The target is a DUF7662 domain-containing protein from Phenylobacterium sp., possibly a single domain of it.

Target sequence: MGKYDPLRAYLRRKRGEPVELSFDDLERILHALLPKGAQHHDWWSNDVADDAKTVQHHAWLDAGYEATLLPGERVSFRRRSPPA

The binder is a 125-residue nanobody, numbered sequentially along its chain.

Starting sequence: QVQLVESGGGSVQAGGSLRLSCVASGDISRIVRVGWFRQAPGKEREGVAALEIDDGATYYADSVKGRFTVSLDNAKNTVYLQMNSLKPEDTALYYCAAKVRDPGSGYVSNTYRYWGQGTQVTVSA

This is the structural model for those sequences.
């Protein structure tokens, strides 16, 4: 059971539709505060090697999404495009 | 206008307990969420705990879950942070902060608008 599993489940229920969530929304989904690292774009990176990925990357990447940190403590989740 | 004042900081030995208080005044009916934050020298400010005013839901950072408890006393307009099993790593300046609803529109800010001055917590080995 991973801390970010509720986010993965939430995004899977969205079935590829675009989603924008505030940090408050995310914390409600997770039932926990986001770590201070979530304030930084690197924490939301989508281009991680399998051997370097952390538990949070699995949450949106395994659900078929990419994450983008927006100004004002918001995050955009959009369907991950297949490689060109 | 909202004013927040922290108190209850101090020095304790590792394993000890402290209770911080955050007293709110002014337009307190606008407050929708109170958060506790901390900042150690040379480090970024980090969230510690939060409480939603409307439904009482609480949230914690992983590093404090099970040791810290946030609570509200509506009669005193005070949010508490009970800190148990304190560690030297908990040493920091602790702040309370509030998210508020705008008058008229009802829009809730995505960020904490009002901040206290902070209260120091020092935990010795």
């Amino acid at each position: 059971m991973g801390k970010y599993d509720p986010l993965r489940a939430y995004l899977r229920r969205k079935r590829g539709e675009p989603v924008e969530l505030s940090f408050d929304d995310l914390e409600r989904i997770l039932h926990a505060l986001l770590p201070k690292g979530a304030q930084h774009h690197d924490w939301w990176s989508n281009d991680v090697a399998d051997d370097a990925k952390t538990v949070q990357h699995h949450a949106w990447l395994d659900a078929g999404y990419e994450a983008t940190l927006l100004p004002g403590e918001r995050v955009s989740f959009r369907r991950r495009s297949p490689p060109a | 206008q909202v004013q927040l004042v922290e108190s209850g900081g101090g020095s304790v030995q590792a394993g000890g307990s402290l209770r911080l208080s955050c007293v709110a005044s002014g337009d307190i009916s606008r407050i929708v969420r109170v958060g506790w934050f901390r900042q150690a020298p040379g480090k970024e400010r980090e969230g510690v705990a939060a409480l939603e005013i409307d439904d009482g839901a609480t949230y914690y950072a992983d590093s404090v879950k099970g040791r810290f408890t946030v609570s509200l006393d509506n009669a005193k307009n005070t949010v508490y942070l009970q800190m148990n099993s304190l560690k030297p790593e908990d040493t920091a300046l602790y702040y309370c902060a509030a998210k508020v609803r705008d008058p008229g529109s009802g829009y809730v800010s995505n960020t904490y608008r009002y901040w206290g001055q902070g209260t120091q917590v020092t935990v010795s080995a």

The target's site comprises helical residues D24, E27, R28 and K36 and loop residues K3, H31, A32, L33, G72 and E73. Every structure and every gain, loss or tie here is computed rather than measured. Each step changes the working design, the best binder so far.

## Step 1

In CDR3, N110 rests against target R74, and T111 against target G72 and E73. Does N110Y/T111H make predicted binding better or worse?

Far worse, and the starting design stays. No reliable pose emerges; the rings may be too bulky together.

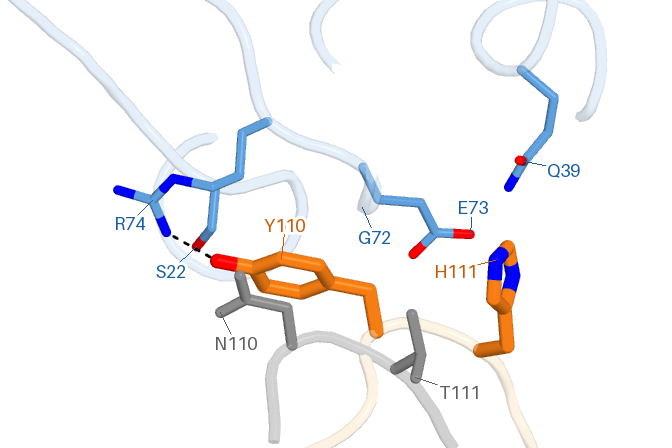
N110Y/T111H near target G72, E73 and R74, with old side chains gray, new ones orange and target residues blue. Only one of the repeated predictions is pictured each time, with dashes for its possible hydrogen bonds; a bond that most other predictions lack is treated as absent in the text.

## Step 2

Y59 in CDR2 lies against target E27, R28, H31, A32 and L33, while N110 meets target R74. Would adopting Y59I/N110S improve predicted binding?

Yes, and it becomes the working design. I59 keeps the same neighbors, suggesting the ring is dispensable, while S110 grazes target G72 and E73. Framework E44 trades its hydrogen bond to target H40 for a salt bridge to target K36. Neither change can be credited alone.

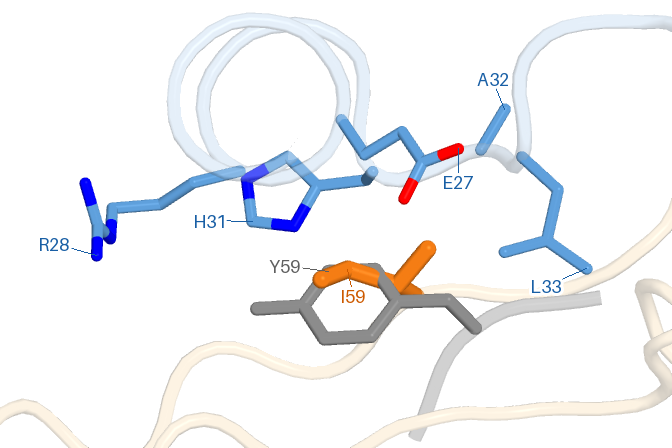
Y59I beside target E27, R28, H31, A32 and L33.

## Step 3

R33 in CDR1 forms salt bridges with target D24 and E27; S110 grazes target G72 and E73. Is R33Y/S110Y expected to help or harm binding?

It harms the prediction greatly and is dropped. The binder's placement becomes uncertain, plausibly because tyrosine cannot replace arginine's charge.

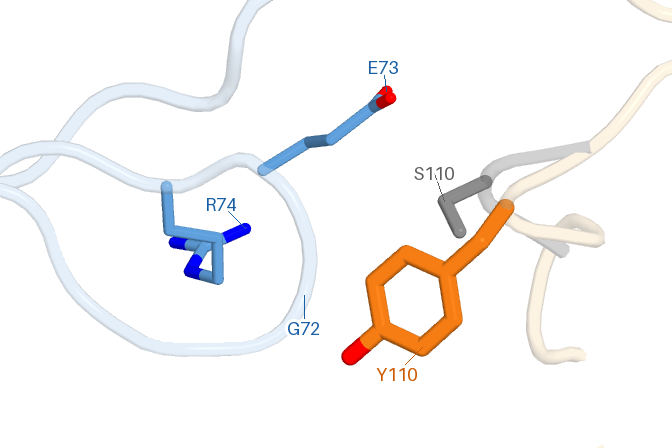
S110Y near target G72, E73 and R74, laid onto the earlier pose.

## Step 4

E52 and D55 in CDR2 both form salt bridges with target R28, though E52 also sits near the like-charged target D24. Is E52Y/D55Q likely to harm binding?

Yes, severely in the model, so it is discarded. No dependable pose remains. Removing both acids around target R28 may cost too much.

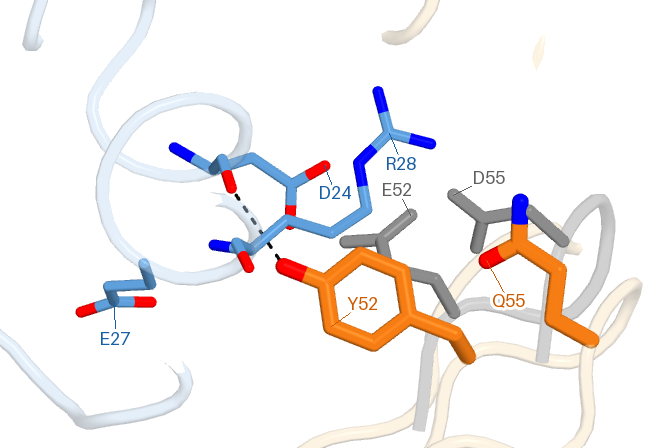
E52Y/D55Q near target D24, E27 and R28.

## Step 5

R33 pairs with target D24 and E27, and S110 brushes target G72 and E73. Is binding predicted to be better or worse with R33D/S110N?

Much worse, with no convincing pose, and the working design stands. Aspartate would probably repel the acids that arginine attracts.

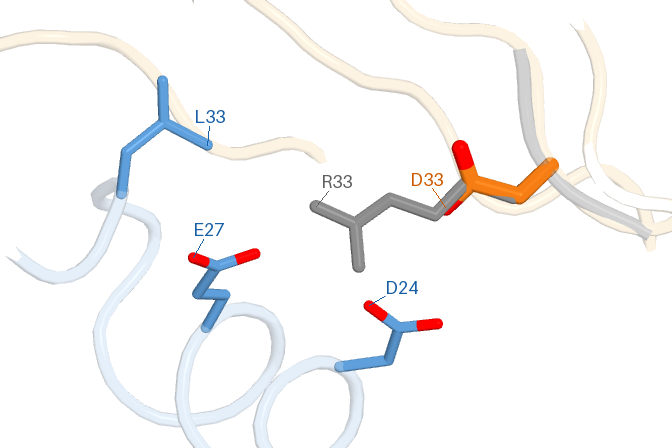
R33D near target D24, E27 and L33, laid onto the earlier pose.

## Step 6

I59 nestles among target E27, R28, H31, A32 and L33; S110 skims target G72 and E73. Would switching to I59H/S110R improve modelled binding?

No, it is a large setback and is left behind. The pose is unresolved, so contacts cannot show which change is responsible.

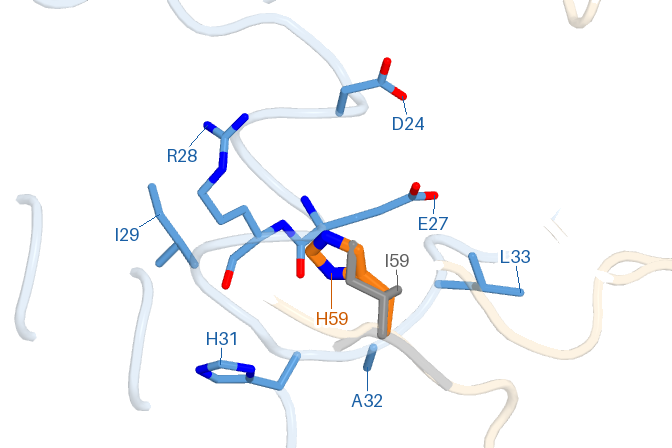
I59H near target E27, R28, H31, A32 and L33, laid onto the earlier pose.

## Step 7

R33 still bridges target D24 and E27, with S110 just reaching target G72 and E73. Does R33V/S110Y help or harm predicted binding?

It harms it badly and is dropped, lacking a credible pose. Valine cannot form salt bridges, although Y110, common to several poor variants, is also suspect.

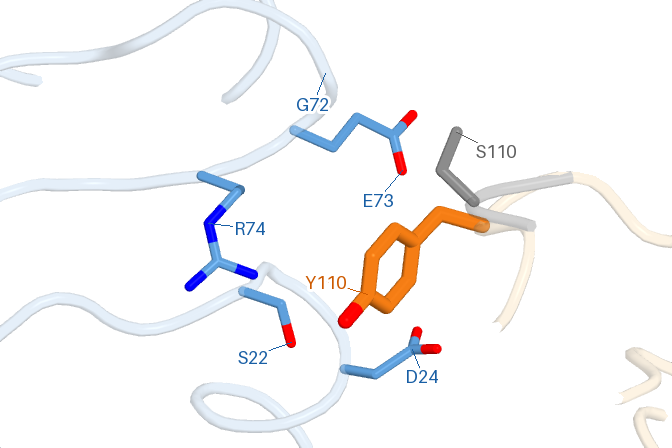
S110Y near target G72, E73 and R74, laid onto the earlier pose.

## Step 8

T58 in CDR2 makes a backbone hydrogen bond to target H31; S110 lightly contacts target G72 and E73. Is T58H/S110N likely to harm binding?

No, it is predicted to be about neutral, so the working design stays. H58 keeps the backbone bond, and N110 hydrogen-bonds to target G72's backbone. This tolerance of N110 points to R33D as the problem in step 5.

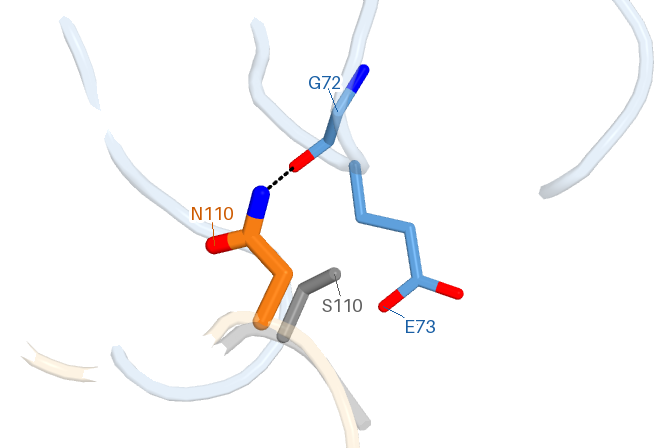
S110N beside target G72 and E73.

## Step 9

E52 pairs with target R28 but lies near the acidic target D24. I59 touches target E27, R28, H31, A32 and L33. Does E52W/I59S leave computed binding better or worse?

Better, and both changes carry forward. W52 lies against target D24, E27 and R28 and hydrogen-bonds to D24. S59 hydrogen-bonds to the backbone of target E27 and A32 while touching H31 and A32. Relieved repulsion and new hydrogen bonds probably outweigh the lost salt bridge, and the small serine may make room for tryptophan.

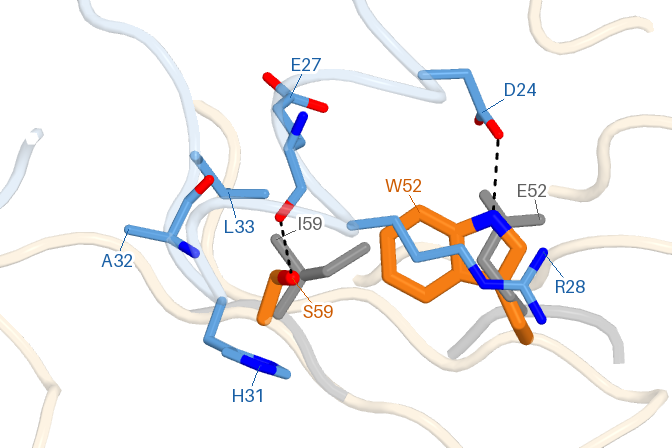
E52W/I59S beside target D24, E27, R28, H31, A32 and L33.

## Step 10

W52 covers target D24, E27 and R28, and S59 bonds to the backbone of target E27 and A32. Would W52Y/S59Y improve predicted binding?

No, it is a major setback and is discarded. Y52 touches target D24 and R28, and Y59 touches target R28, H31, A32 and L33. Both positions lose their hydrogen bonds, and binder E44 loses its salt bridge to target K36, which together may explain the drop.

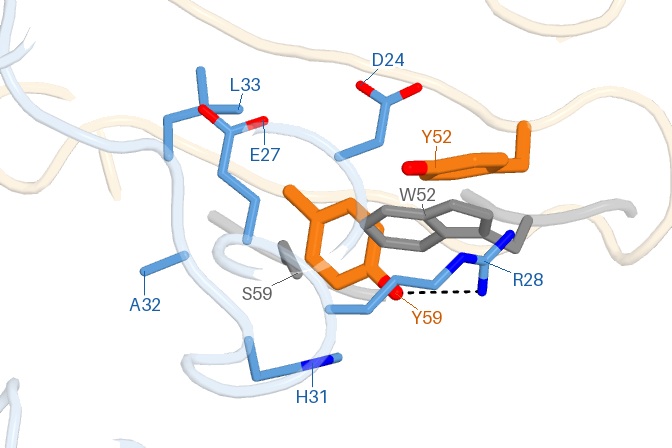
W52Y/S59Y beside target D24, E27, R28, H31, A32 and L33.

## Step 11

T58 now only brushes target H31, while S59 bonds to the backbone of target E27 and A32. Should T58I/S59N help or harm modelled binding?

It does great harm, leaving no trustworthy pose, and is not kept. Asparagine may not fit serine's place beside W52, though I58 could contribute.

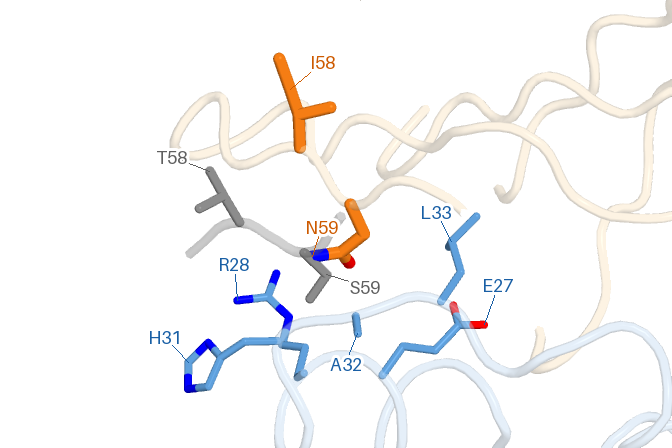
T58I/S59N near target E27, R28, H31, A32 and L33.

## Step 12

D54 in CDR2 forms a salt bridge with target R28; S59 bonds to target E27 and A32. Is D54E/S59T likely to harm binding?

Yes, the prediction is far worse, and the working design stays. No clear pose is found. Both changes preserve the chemistry, so exact length and branching may matter.

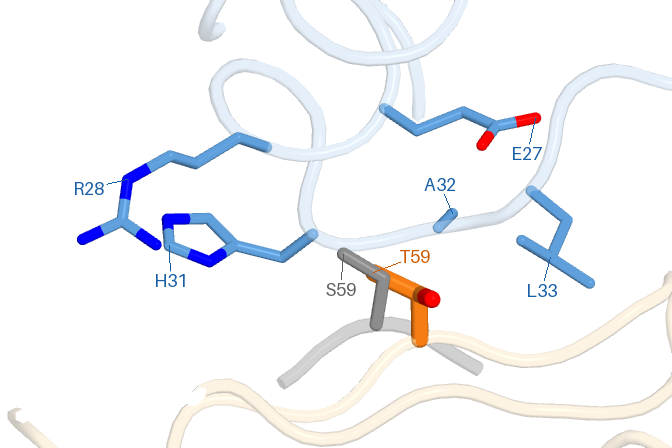
S59T near target E27, R28, H31, A32 and L33.

## Step 13

Again D54 pairs with target R28, and S59 bonds to target E27 and A32. Is predicted binding better or worse with D54R/S59V?

Worse, so it is dropped. R54 has no lasting target contact, and V59 touches target H31, A32 and L33 without hydrogen bonds. The lost salt bridge and hydroxyl probably both count.

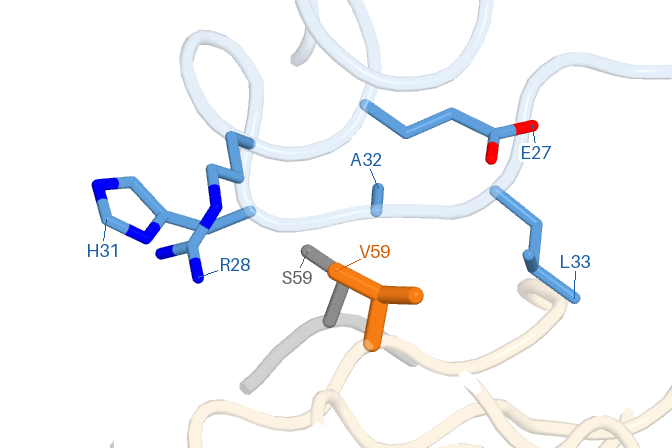
S59V beside target E27, R28, H31, A32 and L33.

## Step 14

A50 in CDR2 grazes target L33, and D55 pairs with target R28. Would taking A50F/D55G improve computed binding?

No, it is a steep setback without a reliable pose, and is set aside. Phenylalanine may crowd the interface, while glycine gives up a salt bridge.

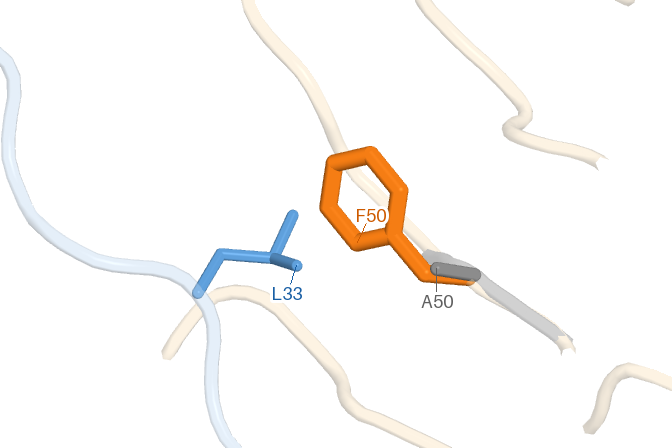
A50F near target L33, laid onto the earlier pose.

## Step 15

R33 forms salt bridges with target D24 and E27; W52 covers target D24, E27 and R28. Is R33F/W52F predicted to help or harm binding?

It harms it substantially and is discarded. The binder moves, placing F33 against target T68 and L70, and F52 against target T68, S76 and R78. Without charge or hydrogen-bond donors, these rings probably suit the original patch poorly.

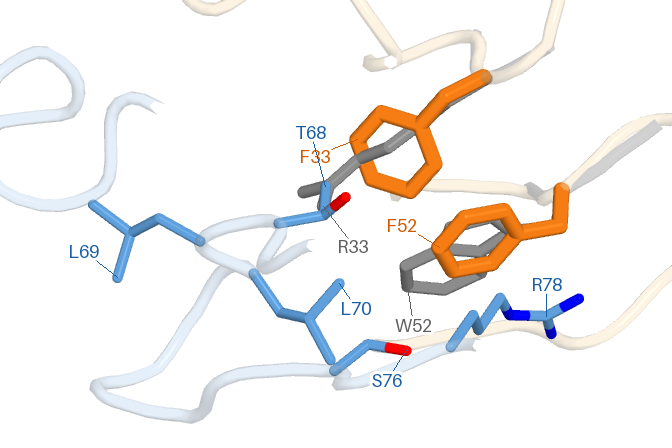
R33F/W52F near target T68, L70, S76 and R78, with the old binder laid onto the new pose.

## Step 16

T58 brushes target H31, and S110 skims target G72 and E73. Is T58S/S110R likely to harm binding?

No, it is predicted to be beneficial, and both changes are kept. S58 makes a backbone hydrogen bond to target H31, and R110 rests against target G72. Binder K99 regains close contact with target D24, though S59 loses its bond to target A32. These modest shifts do not clearly explain the gain. R110's acceptance here suggests I59H was the problem in step 6.

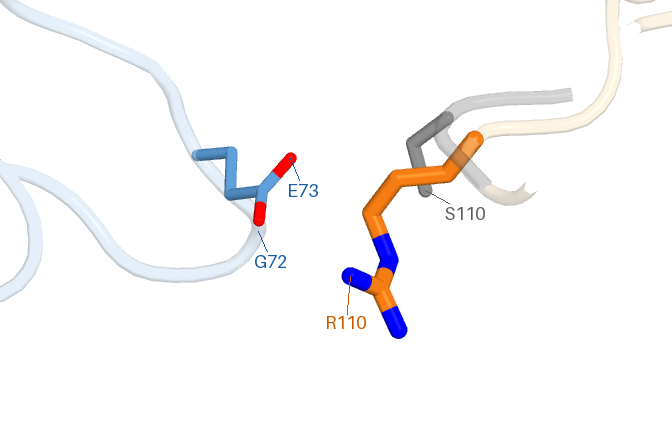
S110R beside target G72 and E73.

## What the target wants

The best design carries E52W/T58S/Y59S/N110R and is predicted to bind far better than the start, with a confidently modelled interface.

Final sequence: QVQLVESGGGSVQAGGSLRLSCVASGDISRIVRVGWFRQAPGKEREGVAALWIDDGASSYADSVKGRFTVSLDNAKNTVYLQMNSLKPEDTALYYCAAKVRDPGSGYVSRTYRYWGQGTQVTVSA

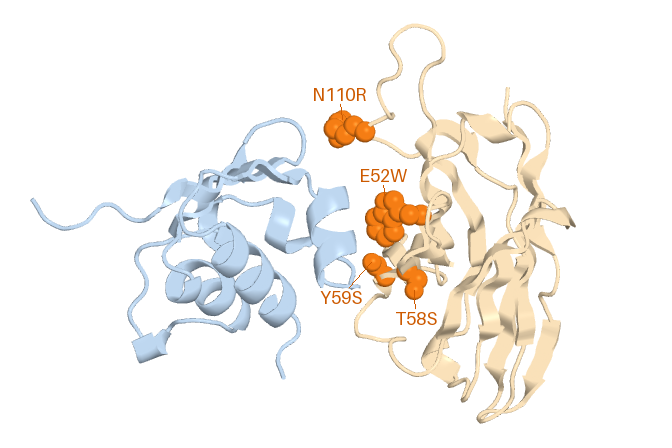
The final complex, with the target pale blue, the binder pale orange and side chains differing from the start as orange spheres.

The predictions favor matching charges: binder R33 against target D24 and E27, binder K99 against target D24, and binder D54 and D55 against target R28. They favor tryptophan at binder position 52, spanning that charged helix, together with serine at 59, bonded to target E27's backbone.

Binder S58 and Y60 add backbone hydrogen bonds along the target's H31–L33 loop, while framework E44 and D62 pair with target K36 and K3. Binder position 110 appears more flexible, accepting asparagine, serine or arginine.

The predictions discourage replacing R33, D54 or D55, putting tyrosine at 110, or enlarging S59 beside W52. Because changes always come in pairs, each single-residue preference remains an inference.